A minibinder for a DUF192 domain-containing protein

The target is a DUF192 domain-containing protein from Alkalicoccus.

Target sequence: MEQLPIRLADTFGSRFKGLMFVPEVTEALWITPCNSIHMFFMRTSIDVLFLDASQQIIAVKEEVKPWRLILPVKHAKSVVELPPGFVERNGVSPGSRVSIQKGFLHVDEA

Starting binder sequence: QSREERIERFLDRFARLVDRGRVSRREKREIVREFREFRDDDREDVRFLLRVLRMRYENPTLDELIDVLEQ

Computed backbone of the complex, before any changes:
Amino acid sequence: MEQLPIRLADTFGSRFKGLMFVPEVTEALWITPCNSIHMFFMRTSIDVLFLDASQQIIAVKEEVKPWRLILPVKHAKSVVELPPGFVERNGVSPGSRVSIQKGFLHVDEA
Amino acid sequence: QSREERIERFLDRFARLVDRGRVSRREKREIVREFREFRDDDREDVRFLLRVLRMRYENPTLDELIDVLEQ
Repeated sequence: MEQLPIRLADTFGSRFKGLMFVPEVTEALWITPCNSIHMFFMRTSIDVLFLDASQQIIAVKEEVKPWRLILPVKHAKSVVELPPGFVERNGVSPGSRVSIQKGFLHVDEA
Repeated sequence: QSREERIERFLDRFARLVDRGRVSRREKREIVREFREFRDDDREDVRFLLRVLRMRYENPTLDELIDVLEQ
């Protein structure tokens, strides 16, 4: 899997801002708590993983466009925002589990 | 300073004030002044985002700041 730095967003400001105004997404953002997505002021599309309380991927949205909303996803407790196309390039799918390993995104098949 | 940079700076300041949990009278006046200087369409976009945030988060400082921006 492609090596990708990942940051945690757990304050109101960081959760709200997300990747707004970022022209090129070069790292993942793990937003917690979070069960929905707004794309206001986004400069690029992103891929999105919705995670349950065990960090298992329960939904994947690929290439979410700017100025869109994704309503709350049932059972989602956190979200990982990714560069566009990451999911397809790396074969990321529901059922896998997400973790951070030494500051990098890690996806384990469950 | 570009149009997007002004919006980004506004939203960064807005977020920091909400995270801090307390806003002075001077800070309220400054944020209102900056908000009123946006183009009409930018102001509408920001207002819509703030409405989404208000519905998504229960936060009294967020509510207070949004109320101040809505005359």

All structures here are computed, and every effect on binding is a prediction drawn from them rather than a measurement.

The first mutant carries p.Glu4Val and p.Asp19Ile, both in helix 1 of the binder. Glu4 forms a salt bridge with target Arg43, and Asp19 hydrogen-bonds to the backbone of target Phe12 and Gly13. The mutant ranks lower than the starting design, which remains the parent sequence. The model cannot place it reliably on the target. Hydrocarbon side chains can make neither polar interaction, a plausible cause, although the two replacements cannot be judged separately.

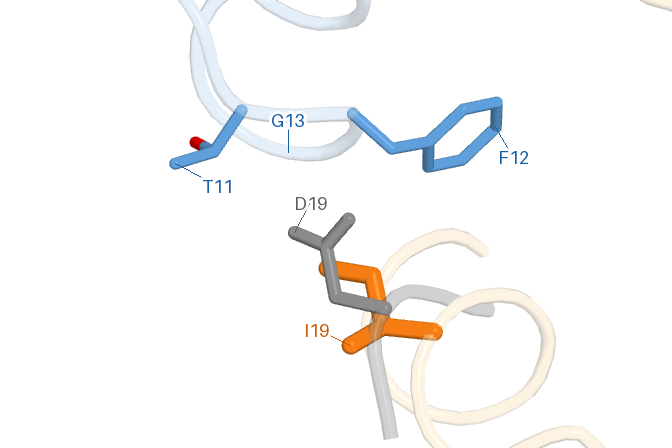
The p.Asp19Ile replacement, with the old side chain in gray, the new one in orange, and target Thr11, Phe12 and Gly13 in blue. Throughout, dashed lines are the polar contacts of just the one model drawn; some don't hold up in repeat predictions, and the text doesn't count them.

The next mutant combines p.Leu49Gln in helix 3 with p.Leu62Phe in helix 4. Binder Leu49 nestles among target Phe16, His38, Phe40 and Phe41, while Leu62 rests on target Phe12. By the model, this mutant is less likely to bind, and it is set aside. No dependable bound structure emerges. A polar amide may be poorly suited to the aromatic surroundings of position 49, and the larger ring at 62 may also contribute.

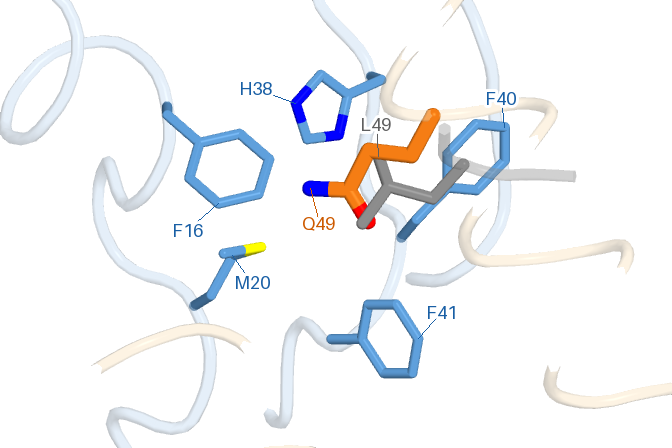
The p.Leu49Gln replacement among target Phe16, Met20, His38, Phe40 and Phe41.

Another pairing is p.Glu8Asp with p.Leu49Ile. Glu8, in binder helix 1, forms a salt bridge with target Lys17 and lies against target Phe21; Leu49 occupies the aromatic cluster just described. The pair is predicted to be harmful and is dropped. Its position on the target is too uncertain to assign contacts. Both replacements preserve chemical character, which suggests that reach or shape matters: aspartate is shorter, and isoleucine branches closer to the backbone.

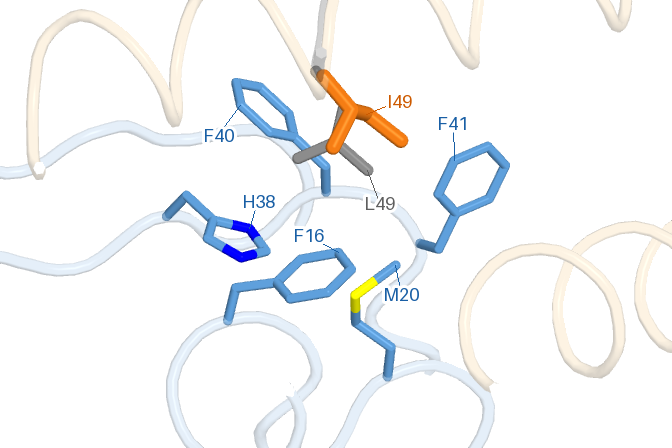
The p.Leu49Ile replacement among target Phe16, Met20, His38, Phe40 and Phe41.

The replacement p.Ser2Thr alters a loop residue near the binder's amino terminus that has no lasting contact with the target. It is predicted to be harmless but brings no gain, so serine stays. Threonine is equally uninvolved in the interface, which probably explains the indifference.

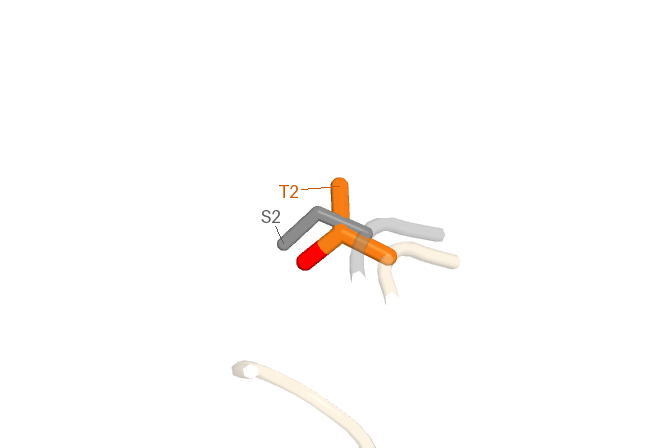
The p.Ser2Thr replacement, with no target residue near enough to show.

With p.Asp19Arg, the only residue changed is the binder aspartate that hydrogen-bonds to the backbone of target Phe12 and Gly13. Predicted binding is weaker, and aspartate is retained. The model finds no convincing placement for the mutant. These target residues begin a helix, where exposed backbone NH groups favor a small, negatively charged acceptor. Neither arginine nor the earlier isoleucine can play that part, a likely reason for both results.

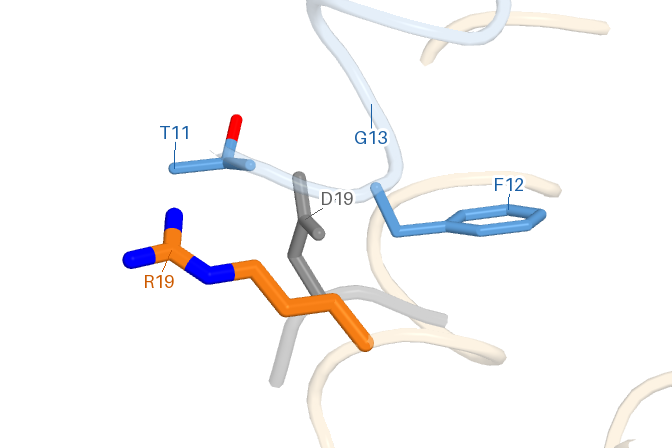
The p.Asp19Arg replacement beside target Thr11, Phe12 and Gly13.

In the middle of binder helix 1, p.Leu11Phe replaces a leucine that touches target Phe16, Phe21 and Phe41. The replacement is computed to be favorable, and the mutant becomes the parent sequence. Phe11 keeps those partners and also reaches target Met20, so the larger ring probably fills this hydrophobic patch more completely. The surroundings adjust: binder Phe14 meets target Phe16, binder Ala15 meets target Gly13, and binder Leu49 trades target Phe16 for Met20. Binder Val52 leaves target Phe40, and binder Arg56 loses its hydrogen bond to the backbone of target Ser36.

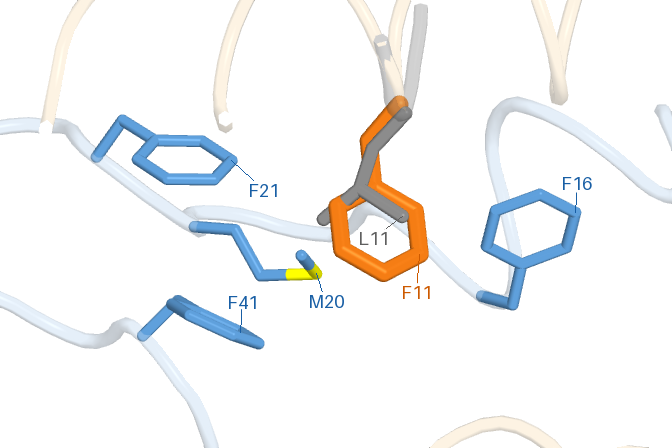
The p.Leu11Phe replacement against target Phe16, Met20, Phe21 and Phe41.

The following mutant has p.Ile7Leu in helix 1 and p.Phe48Arg in helix 3. Ile7 contacts target Phe21 and Phe41, and Phe48 contacts target Phe40. The mutant ranks higher, and both replacements are carried forward. Each new residue keeps its predecessor's partners, and binder Val52 returns to target Phe40. Leucine generally suits a helix better than isoleucine, and arginine can lie along a ring while exposing its charge to water. Either effect could account for the gain.

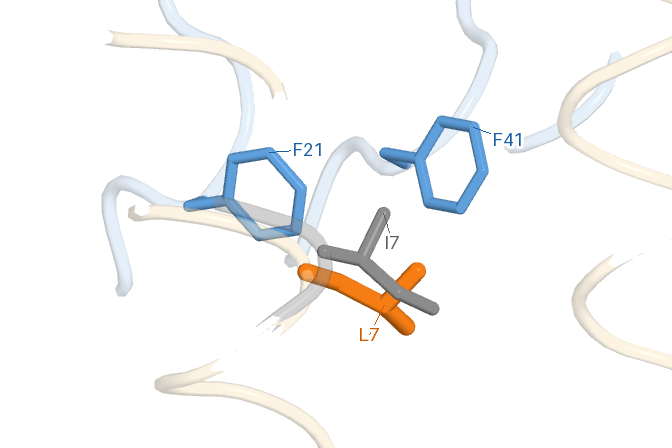
The p.Ile7Leu replacement beside target Phe21 and Phe41.

The replacements p.Arg16Glu in helix 1 and p.Glu37Ser in helix 2 affect binder residues that do not consistently touch the target. Together they are predicted to be helpful, and both enter the parent sequence. Neither new residue engages the target, although binder Ala15 now touches target Lys17. Direct contacts do not explain the result. A negative charge at 16 might suit a target helix bearing Arg15 and Lys17, but its effect cannot be separated from that of Ser37.

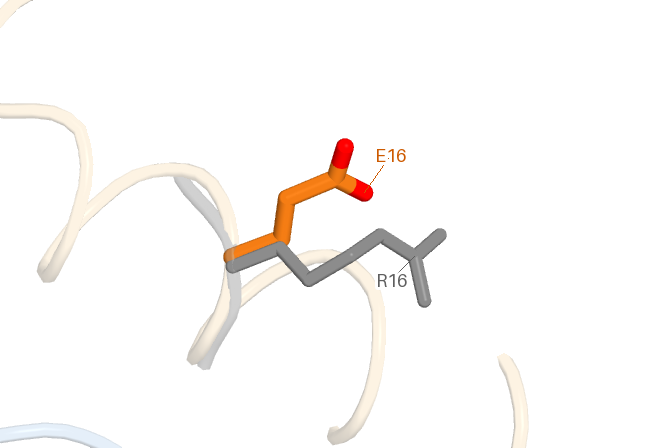
The p.Arg16Glu replacement, with no target residue within drawing distance.

Toward the end of binder helix 1, p.Val18Phe replaces a valine that leans on target Phe12. Predicted binding is far weaker, and valine stays. The new ring still touches Phe12, but binder Leu62 no longer does, and binder Ala15 parts from target Lys17. The bulkier side chain may crowd the packing around Phe12 and shift the helix.

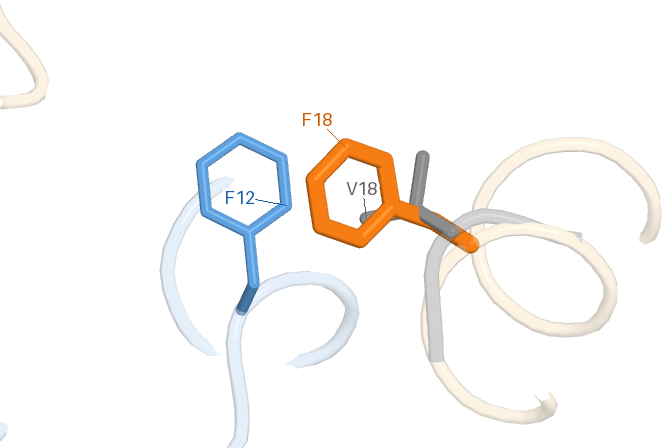
The p.Val18Phe replacement next to target Phe12.

Next, p.Leu7Ile restores the original residue at position 7, accompanied by p.Asn59Asp in a binder loop. Leu7 lies against target Phe21 and Phe41, whereas Asn59 has no regular target partner. The mutant ranks lower and is not kept. Ile7 touches the same rings, and target Lys17 forms a salt bridge with binder Glu8 while losing binder Ala15. The result fits a preference for leucine at 7, though the new charge at 59 could also be responsible.

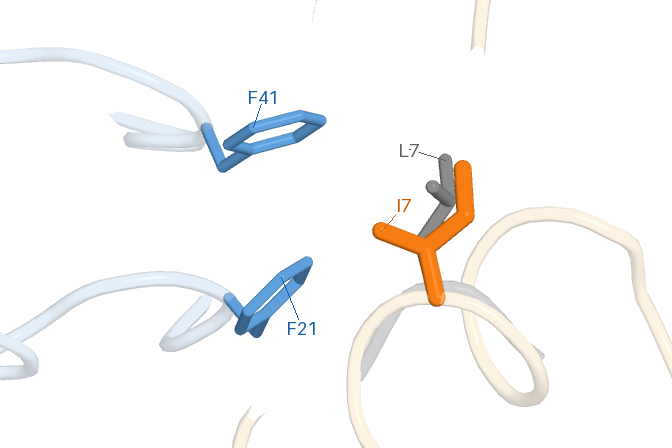
The p.Leu7Ile replacement beside target Phe21 and Phe41.

Another mutant joins p.Ser2Thr to p.Leu62Ala. Binder Ser2 lies outside the interface, and Leu62 touches target Phe12. The combination is computed to be unfavorable, leaving the parent sequence unchanged. Neither new residue holds a target contact, and binder Ala15 loses target Lys17. Since p.Ser2Thr is neutral in the starting design, the shortened side chain at 62 is the likelier cause.

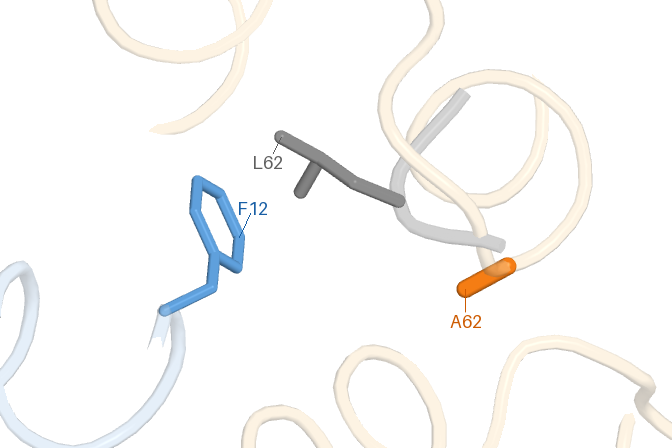
The p.Leu62Ala replacement near target Phe12.

The pair p.Val23Ala and p.Arg56Leu changes a binder loop residue with no persistent target contact and a helix 3 arginine that hydrogen-bonds to target Ser36. The model judges this mutant less likely to bind, and it is discarded. Leu56 touches target Pro72 instead, Ala23 stays out of the interface, and binder Ala15 separates from target Lys17. The new nonpolar contact may not repay the lost hydrogen bond, but a cost at position 23 cannot be excluded.

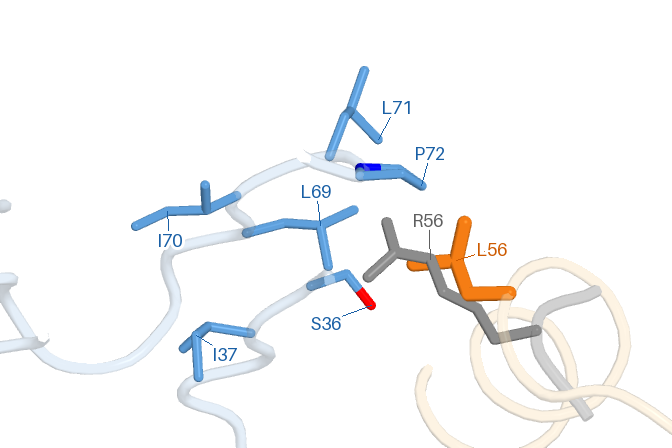
The p.Arg56Leu replacement with target Ser36, Ile37, Leu69, Ile70, Leu71 and Pro72.

The replacement p.Val23Ala then appears with p.Asp41Gly, in binder helix 3. Neither original residue maintains contact with the target. The mutant ranks lower, and both replacements are left behind. The interface contacts are unchanged and offer no explanation. An effect on the binder's own fold is possible, since glycine tends to loosen helices.

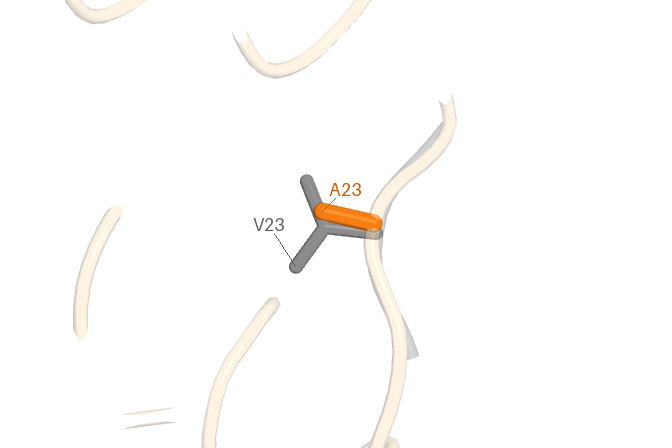
The p.Val23Ala replacement, with no target residue close enough to appear.

In the next mutant, p.Leu49Phe accompanies p.Asn59Asp. Binder Leu49 now sits among target Met20, His38, Phe40 and Phe41, and Asn59 makes no stable contact. By the model, the mutant is far less likely to bind, and it is rejected. Yet Phe49 keeps the leucine's partners and adds target Phe16, while Asp59 remains unengaged. Binder Glu8 pairs with target Lys17, binder Arg56 bonds to the backbone of target Ser36, and binder Ala15 loses Lys17. Added contacts need not mean a better fit, and the ring may be too large here. However, Asp59 is present in both this mutant and an earlier lower-ranking one, and may share the blame.

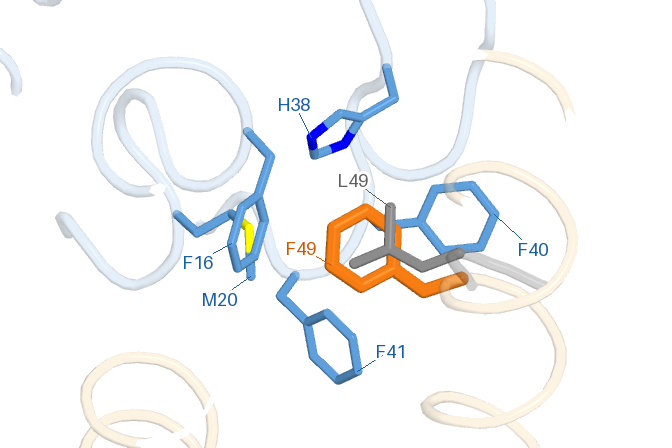
The p.Leu49Phe replacement among target Phe16, Met20, His38, Phe40 and Phe41.

The replacements p.Leu7Met and p.Asp45Asn both border target Phe41. Binder Leu7 also touches target Phe21, and Asp45, in binder helix 3, also touches target Trp67. The pair is predicted to be harmful and is not adopted. Both new residues keep these partners, but binder Ala15 and Leu62 lose target Lys17 and Phe12, respectively. Methionine's flexibility or the missing charge at 45 might alter how the binder sits.

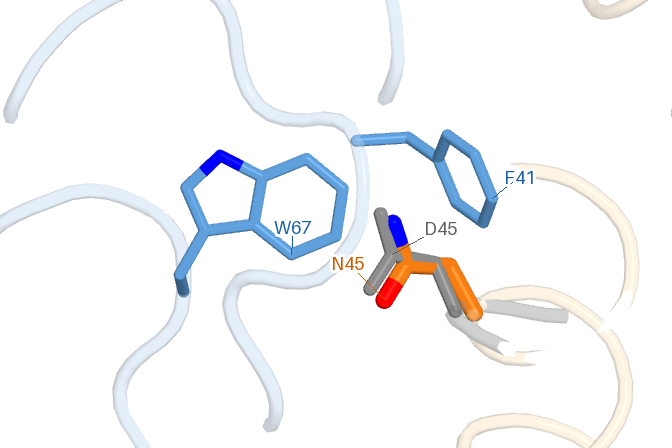
The p.Asp45Asn replacement beside target Phe41 and Trp67.

Within binder helix 3, p.Asp41Gly is combined with p.Leu53Ala. Asp41 has no settled target partner, while Leu53 touches target Phe16. Predicted binding is about the same, and the parent sequence stands. Ala53 still reaches Phe16, which gains binder Leu50 and loses binder Ala15. Binder Arg56 bonds to the backbone of target Ser36, binder Tyr57 meets target Arg15, and binder Glu4 stops packing against target Arg43. This repacking may make up for the smaller side chain.

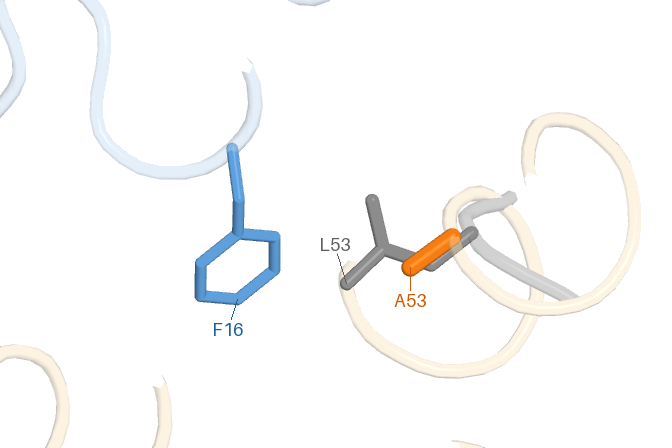
The p.Leu53Ala replacement next to target Phe16.

Taken alone, p.Asp41Gly removes that same noncontacting side chain from helix 3. It is computed to be unfavorable, so aspartate remains. Gly41 makes no lasting target contact, and binder Ala15 loses target Lys17. A less stable helix is a reasonable inference. This cost could explain the earlier result with p.Val23Ala, and it suggests that p.Leu53Ala compensates when glycine is present.

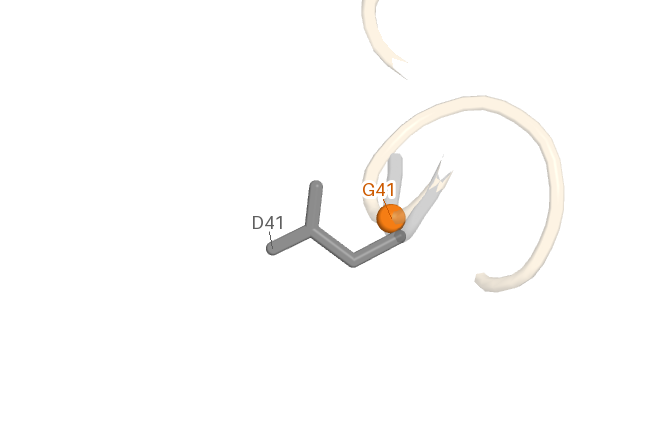
The p.Asp41Gly replacement, with no target residue near enough to draw.

On its own, p.Leu62Ala shortens the helix 4 leucine that rests on target Phe12. Predicted binding is weaker, and leucine is kept. Ala62 falls out of contact, and binder Ala15 loses target Lys17. Binder Leu65 now touches Phe12, apparently without making good the loss. This supports the inference that position 62 needs enough nonpolar reach to meet the ring.

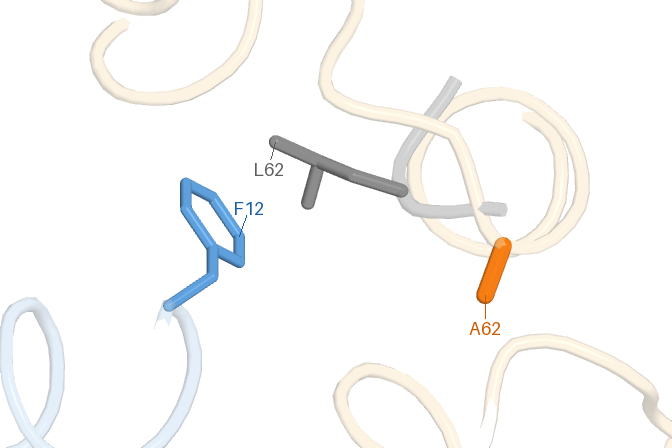
The p.Leu62Ala replacement shown with target Phe12.

The best design overall carries p.Ile7Leu, p.Leu11Phe, p.Arg16Glu, p.Glu37Ser and p.Phe48Arg. It ranks far higher than the starting design, and its interface is predicted with confidence.

Final binder sequence: QSREERLERFFDRFAELVDRGRVSRREKREIVREFRSFRDDDREDVRRLLRVLRMRYENPTLDELIDVLEQ

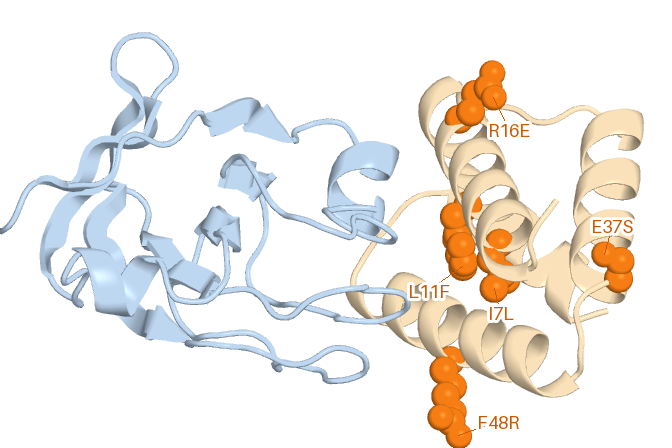
The final complex, with the target in pale blue, the binder in pale orange, and side chains that differ from the start as orange spheres.

The predictions favor a binder whose helices 1 and 3 cover the hydrophobic surface formed by target Phe16, Met20, Phe21, Phe40 and Phe41. Phenylalanine at binder position 11 is the only gain traced to a single replacement. Leucine is preferred at binder positions 7 and 49, arginine at 48 and aspartate at 45, although that evidence comes from paired replacements, as does the benefit of Glu16 and Ser37 outside the interface. Binder position 53 accepts alanine, at least alongside Gly41. Around target Phe12, the model favors a compact valine at binder position 18 and a full-length leucine at 62, with binder Tyr57 also touching the ring.

At the polar edges, the predictions favor aspartate at binder position 19, which in the final complex hydrogen-bonds to target Thr11 and the backbone of Phe12 and Gly13. The best design also keeps salt bridges from binder Glu4 and Asp12 to target Arg43 and Lys17, respectively, and a hydrogen bond from binder Arg56 to target Ser36. The changes to avoid, by the model, are a bulky ring at 18, loss of the acceptor at 19, truncation at 62 and glycine alone at 41. Replacing Leu49 also calls for caution, since every mutant that does so ranks lower, even one that adds contacts.